Point mutations in an antibody Fv modelled against a YARHG domain-containing protein

The starting design was an antibody Fv that sat across a mostly helical face of a YARHG domain-containing protein from a Gammaproteobacteria bacterium. All structures and binding outcomes described here were computational predictions, and none was measured.

Target sequence, possibly one domain of the protein: MNIPISVSECEQIGRFHYLLASGHYNGDGQMTAVEKKEFFIDARHWFERAYVYGGSDFSRRYTKICEEHIAELNKKCRPAPALYAVQTNA

Starting design: VH: EVQLVESGGGLVQPGKSLKLSCEASGFSFIYYNMHWVRQAPGRGLESVAYINLGGSDIKYADAVKGRFTVSRDNAKNLLFLQMNILKSEDTAMYYCARLRPSSSYWGQGTMVTVSS VL: DIQMTQSPSSLPASLGDRVTINCQASQDIYGFLNWYQQKPGKAPKLLIYYTNYLADGVPSRFSGSGSGRDSSFTISSLESEDIGSYYCQQSYSSPYTFGPGTKLEIK

Binder residues are marked HC (heavy chain) or LC (light chain) and numbered sequentially along each chain, without an antibody numbering scheme. HC CDR3 lay against an acidic stretch of the target, where HC Arg98 paired with target Glu38 and HC Arg100 with target Asp42. HC Tyr31, Tyr32 and Leu53 covered nearby hydrophobic side chains. LC CDR1 and CDR2 followed the target helix from Ile41 to Tyr53, while LC CDR3 and the LC N-terminus met the target's N-terminal loop. Each variant added one mutation to the running best, initially the starting design, and was compared with it.

LC p.Phe32Asp, in CDR1, made the modelled interaction stronger. The phenylalanine had rested against target His45, Trp46 and Arg49. The aspartate gave up Trp46 but hydrogen-bonded to His45 and formed a salt bridge with Arg49, suggesting that this site rewarded a complementary charge more than aromatic bulk. The binder also moved, bringing LC Tyr49 against target Ile41 and costing HC Pro101, HC Ser102 and LC Tyr50 some contact with target Asp42. This variant became the running best.

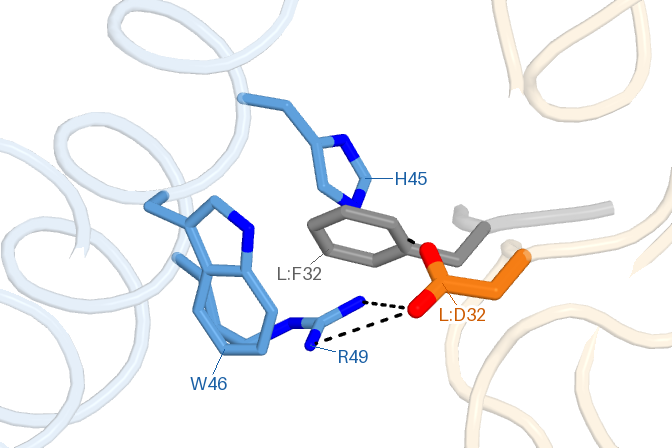
LC p.Phe32Asp is shown with target His45, Trp46 and Arg49, with the old side chain in gray, the new one in orange and target residues in blue. These views use one predicted model apiece and draw its polar contacts as dashes; the text counts only contacts that most of the models share.

LC p.Tyr50Ile, in CDR2, was expected to hurt binding severely and was dropped. The tyrosine had lain against target Ile41 and His45 and hydrogen-bonded to Asp42. The variant could not be placed reliably on the target, so its contacts were unknown. Isoleucine lacks both the flat ring and the hydroxyl, and either loss could have mattered.

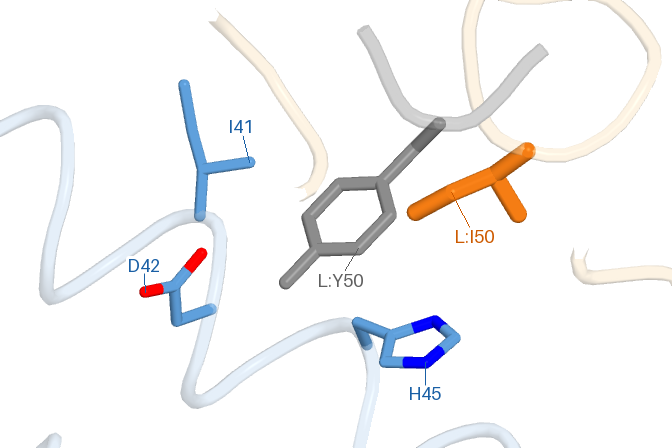
LC p.Tyr50Ile is shown with target Ile41, Asp42 and His45.

With HC p.Arg100Asn, in CDR3, the modelled interaction became much weaker, and the running best stood. The arginine had hydrogen-bonded to target His17, lain along Phe39 and formed a salt bridge with Asp42. No dependable binding arrangement emerged with asparagine, which is neutral and was probably too short to span these partners.

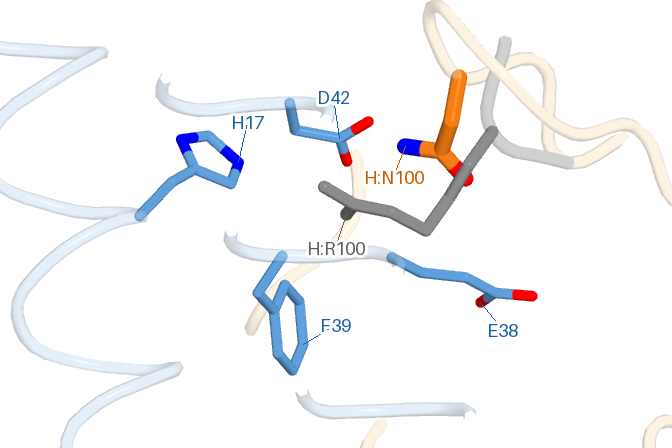
HC p.Arg100Asn is shown with target His17, Glu38, Phe39 and Asp42.

LC p.Gly31Asn, in CDR1, was expected to help binding and was carried forward. The glycine had made no consistent contact, whereas the asparagine hydrogen-bonded to target Arg49. As the binder resettled, LC Tyr30 came against Arg49, LC Tyr92 left it, and LC Asp32 lost its close packing with target His45. The gain plausibly came from giving Arg49, whose guanidinium group can donate several hydrogen bonds, another acceptor beside LC Asp32.

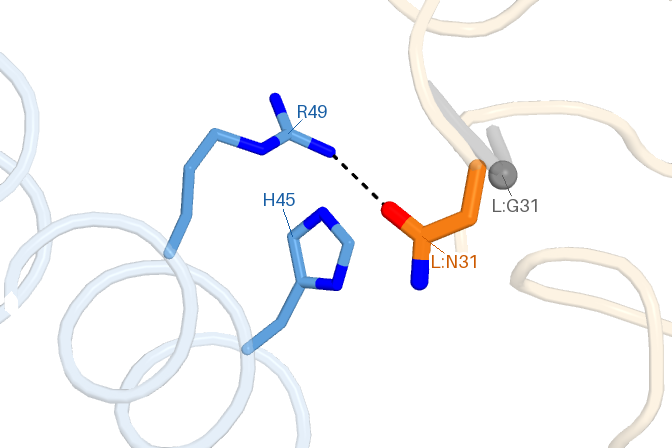
LC p.Gly31Asn is shown with target His45 and Arg49.

HC p.Arg100Leu weakened the modelled interaction sharply and was not kept. The prediction gave no trustworthy complex to examine. Leucine might in principle have covered target Phe39, but it could replace neither the arginine's hydrogen bond to His17 nor its salt bridge with Asp42. Hydrophobic bulk alone appeared insufficient beside this acidic surface.

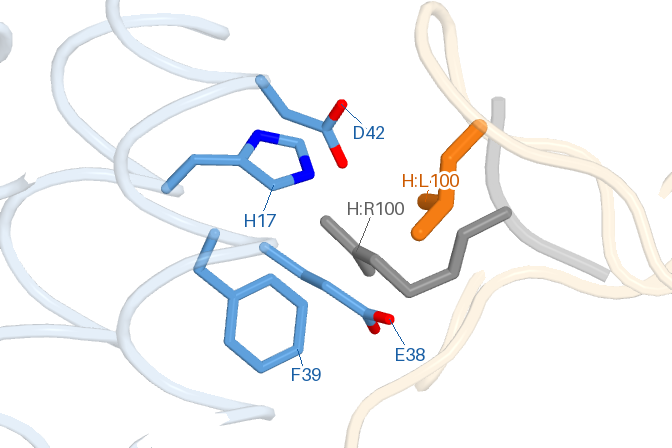
HC p.Arg100Leu is shown with target His17, Glu38, Phe39 and Asp42.

HC p.Tyr31Lys, in CDR1, left the modelled interaction essentially unchanged, so the tyrosine stayed. In the running best its ring touched target Asn26, and the lysine leaned on Met31 instead. Trading one modest contact for another suggested that this position, facing a target loop, had little need of an aromatic ring.

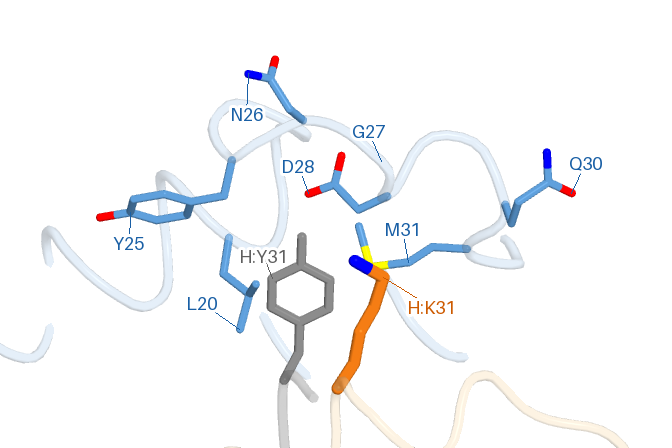
HC p.Tyr31Lys is shown with nearby target residues including Leu20, Asn26 and Met31.

For LC p.Asn31Leu, the modelled interaction was far weaker, and the asparagine was retained. Leucine is similar in size but cannot accept the hydrogen bond from target Arg49, and the variant's position on the target was uncertain. The missing bond was unlikely to be the whole explanation, because glycine had been tolerated without it. A bulky nonpolar group may also have crowded the charged pair formed by target Arg49 and LC Asp32.

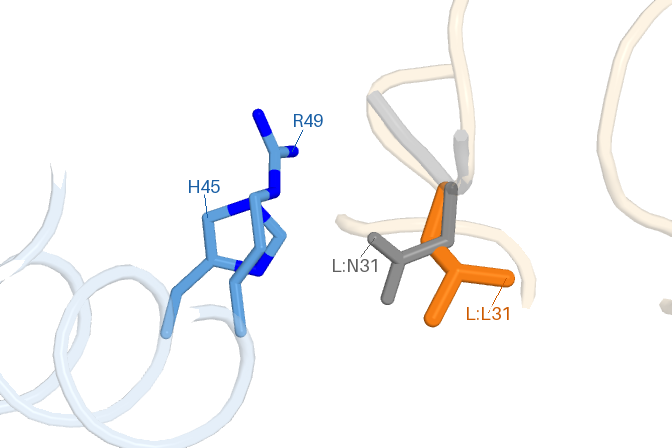
LC p.Asn31Leu is shown with target His45 and Arg49.

LC p.Tyr50Trp was expected to hurt binding considerably and was set aside. Tryptophan still lay against target His45, but the tyrosine's contact with Ile41 and hydrogen bond to Asp42 were gone. The binder was displaced, and HC Tyr31 lost touch with target Asn26. An aromatic ring was apparently not enough, perhaps because the larger indole could not put a donor where the hydroxyl had been.

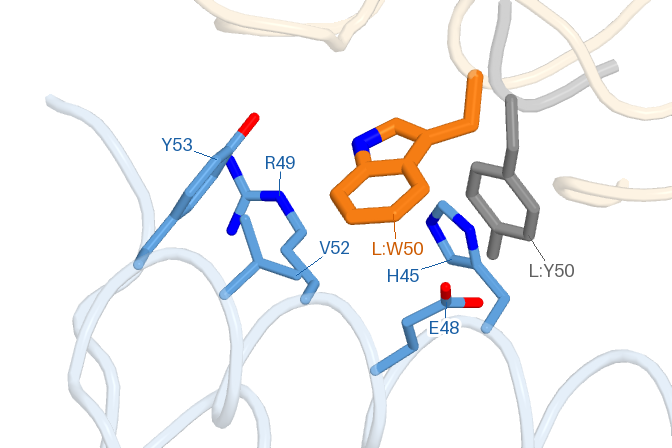
LC p.Tyr50Trp is shown with target His45, Glu48, Arg49, Val52 and Tyr53, with the old binder superimposed on the new pose.

LC p.Asp56Lys, in CDR2, made the modelled interaction weaker and was not adopted. In the running best, the aspartate formed a salt bridge with target Lys37, whereas the lysine only grazed target Cys77. Reversing the charge removed an attraction and probably introduced some repulsion from Lys37.

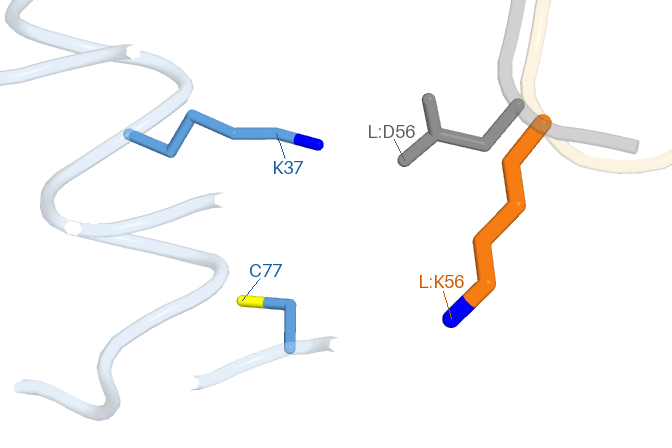
LC p.Asp56Lys is shown with target Lys37 and Cys77.

With HC p.Arg100Lys, the modelled interaction grew stronger, and this variant became the running best. Lysine preserved the hydrogen bond to target His17, the packing along Phe39 and the salt bridge with Asp42, and it also lay against Glu38. Nearby, HC Ser28 gained a hydrogen bond to target Glu35, while HC Tyr32 switched its hydrogen bond from Glu35 to Glu38. Given the asparagine and leucine results, the position seemed to need a long, positively charged side chain. Lysine's smaller tip may have let the neighbouring groups settle more favorably.

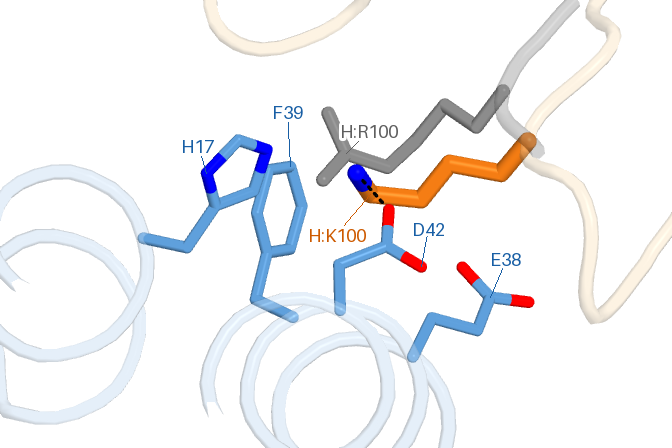
HC p.Arg100Lys is shown with target His17, Glu38, Phe39 and Asp42.

LC p.Tyr50Arg left the modelled interaction much weaker and was discarded. The arginine stayed against target His45, hydrogen-bonded to it and formed a salt bridge with Glu48, but it did not reproduce the tyrosine's bond to Asp42. HC Pro101 gained contact with target Asp42, and LC Tyr92 with target Arg49. However, HC Ser28 and Tyr32 lost contacts with target Glu35, and HC Lys100 lost its bond to target His17. The new salt bridge apparently did not offset these losses.

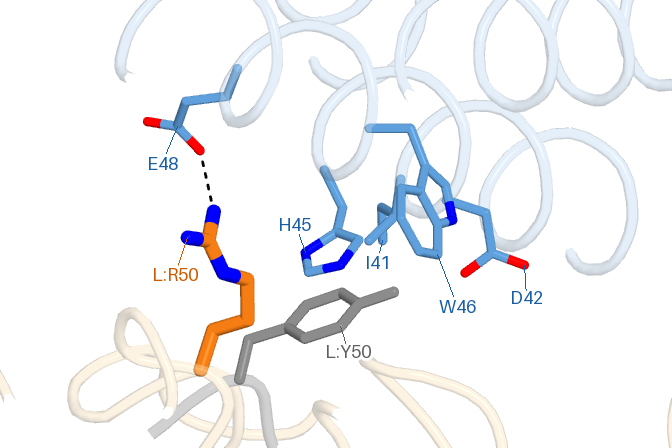
LC p.Tyr50Arg is shown with target Ile41, Asp42, His45, Trp46 and Glu48.

HC p.Pro101Phe, in CDR3, was expected to hurt binding greatly, and the proline was kept. Proline had only brushed target Asp42. Phenylalanine lay against Asp42 and His45, and its backbone hydrogen-bonded to Asp42. The binder changed position and gained other contacts, including a bond from LC Tyr50 to target Glu48. It lost the bonds from HC Ser28 to target Glu35 and from HC Lys100 to target His17, along with the packing of LC Tyr30 on target Arg49. Proline may have held the loop in shape, or the larger ring may have pushed the binder out of register.

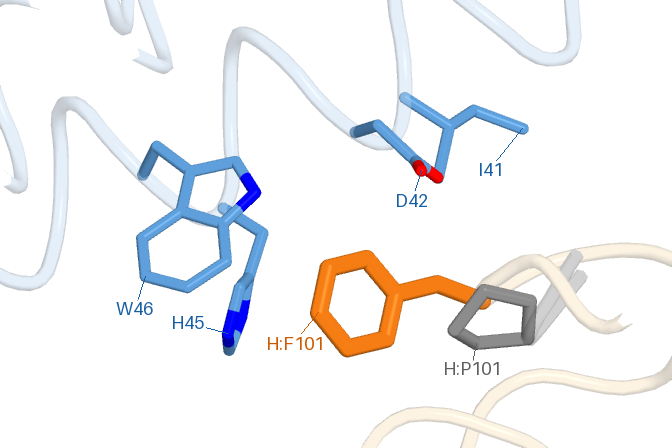
HC p.Pro101Phe is shown with target Ile41, Asp42, His45 and Trp46.

HC p.Tyr31Arg was expected neither to help nor to hurt appreciably, and the running best stood. By this stage the tyrosine covered target Leu20 and Met31 and hydrogen-bonded to Asn26. Arginine covered the same hydrophobic residues and bonded to the backbone of target Gly29 instead, while HC Ser28 lost a bond to target Glu35. As with lysine, a long side chain seemed an adequate substitute for the ring.

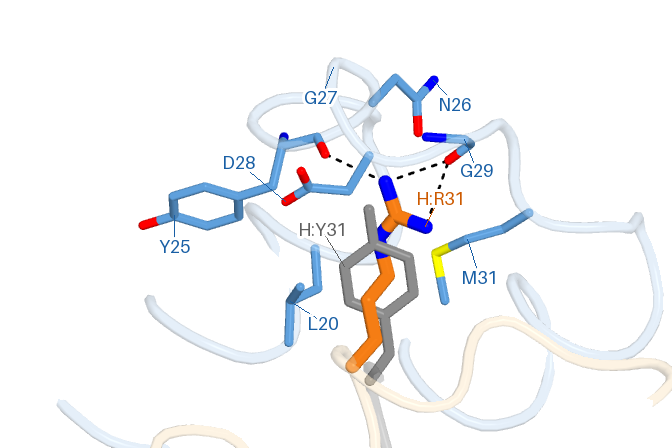
HC p.Tyr31Arg is shown with nearby target residues including Leu20, Asn26, Gly29 and Met31.

Under LC p.Tyr50Lys, the modelled interaction weakened drastically, so the tyrosine remained. Its hydrogen bond to target Asp42 and packing against His45 could not be compared with any new contacts, because the variant had no reliable placement. Lysine might have seemed a natural partner for Asp42, but the replacements at this position together suggested a need for tyrosine's particular combination of ring and hydroxyl.

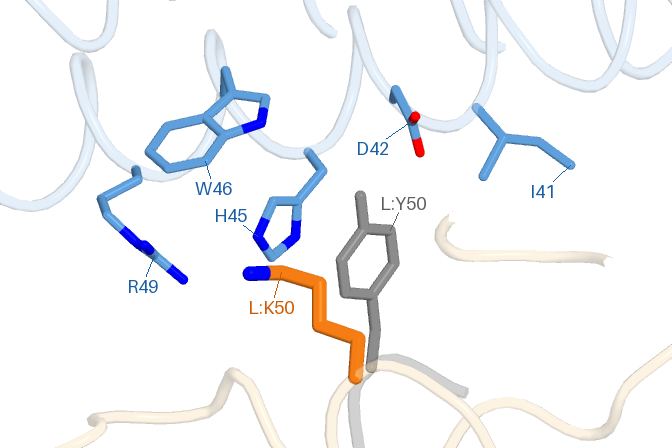
LC p.Tyr50Lys is shown with target Ile41, Asp42, His45, Trp46 and Arg49, with the variant superimposed on the earlier design's pose.

LC p.Asp32Tyr made the modelled interaction far weaker and was not carried forward. The aspartate had hydrogen-bonded to target His45 and paired with Arg49. Tyrosine bonded to the His45 backbone and rested against Trp46, but the salt bridge disappeared, as did the bond from LC Asn31 to Arg49. HC Pro101 and Ser102 gained contacts with target Asp42, and HC Tyr32 replaced HC Ser28 in bonding to target Glu35. Like the original phenylalanine, tyrosine probably suffered from leaving Arg49 without this charged partner.

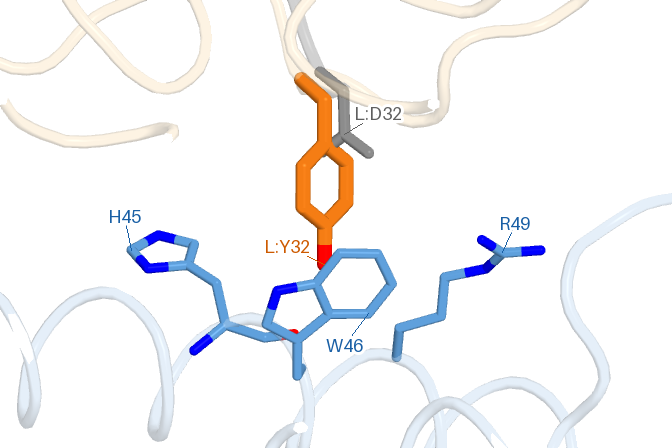
LC p.Asp32Tyr is shown with target His45, Trp46 and Arg49.

The best design overall combined LC p.Phe32Asp, LC p.Gly31Asn and HC p.Arg100Lys. Its modelled interaction was far stronger than that of the starting design, and its interface was predicted with confidence.

Final design: VH: EVQLVESGGGLVQPGKSLKLSCEASGFSFIYYNMHWVRQAPGRGLESVAYINLGGSDIKYADAVKGRFTVSRDNAKNLLFLQMNILKSEDTAMYYCARLKPSSSYWGQGTMVTVSS VL: DIQMTQSPSSLPASLGDRVTINCQASQDIYNDLNWYQQKPGKAPKLLIYYTNYLADGVPSRFSGSGSGRDSSFTISSLESEDIGSYYCQQSYSSPYTFGPGTKLEIK

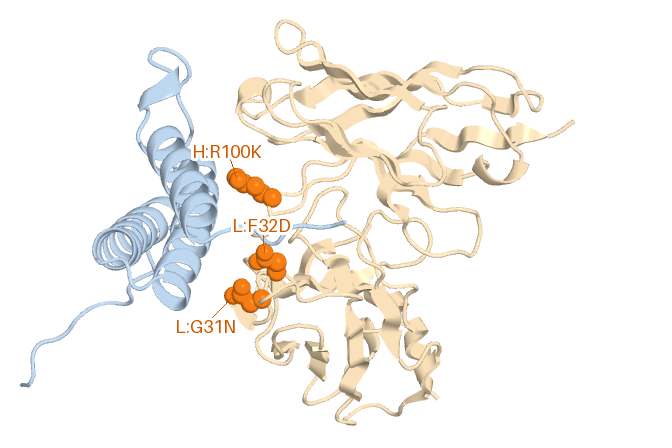
The whole final complex is shown with the target in pale blue, the binder in pale orange and the side chains that differ from the start as orange spheres.

The predictions favored a binder that matched the charges along the target helix. Target Arg49 and His45 were best served by aspartate at LC 32, with asparagine at LC 31 as a further acceptor for Arg49. Target Asp42 called for a long cation at HC 100, preferably lysine, that also reached His17 and Phe39. It also took a hydrogen bond from LC Tyr50, which lay against target His45 and tolerated none of the replacements tried. Aspartate at LC 56 suited target Lys37, and proline was preferred to phenylalanine at HC 101, whereas HC 31 accepted tyrosine, lysine or arginine. HC Arg98 and Ser103 at target Glu38, HC Leu53 at target Phe16 and LC Tyr92 at target Ile5 persisted, but their importance was untested.

The predictions disfavored aromatic rings at LC 32, leucine at LC 31, shorter neutral side chains at HC 100 and a positive charge facing target Lys37. They also argued against gaining local contacts at the expense of established ones elsewhere, particularly the hydrogen bond between HC Lys100 and target His17.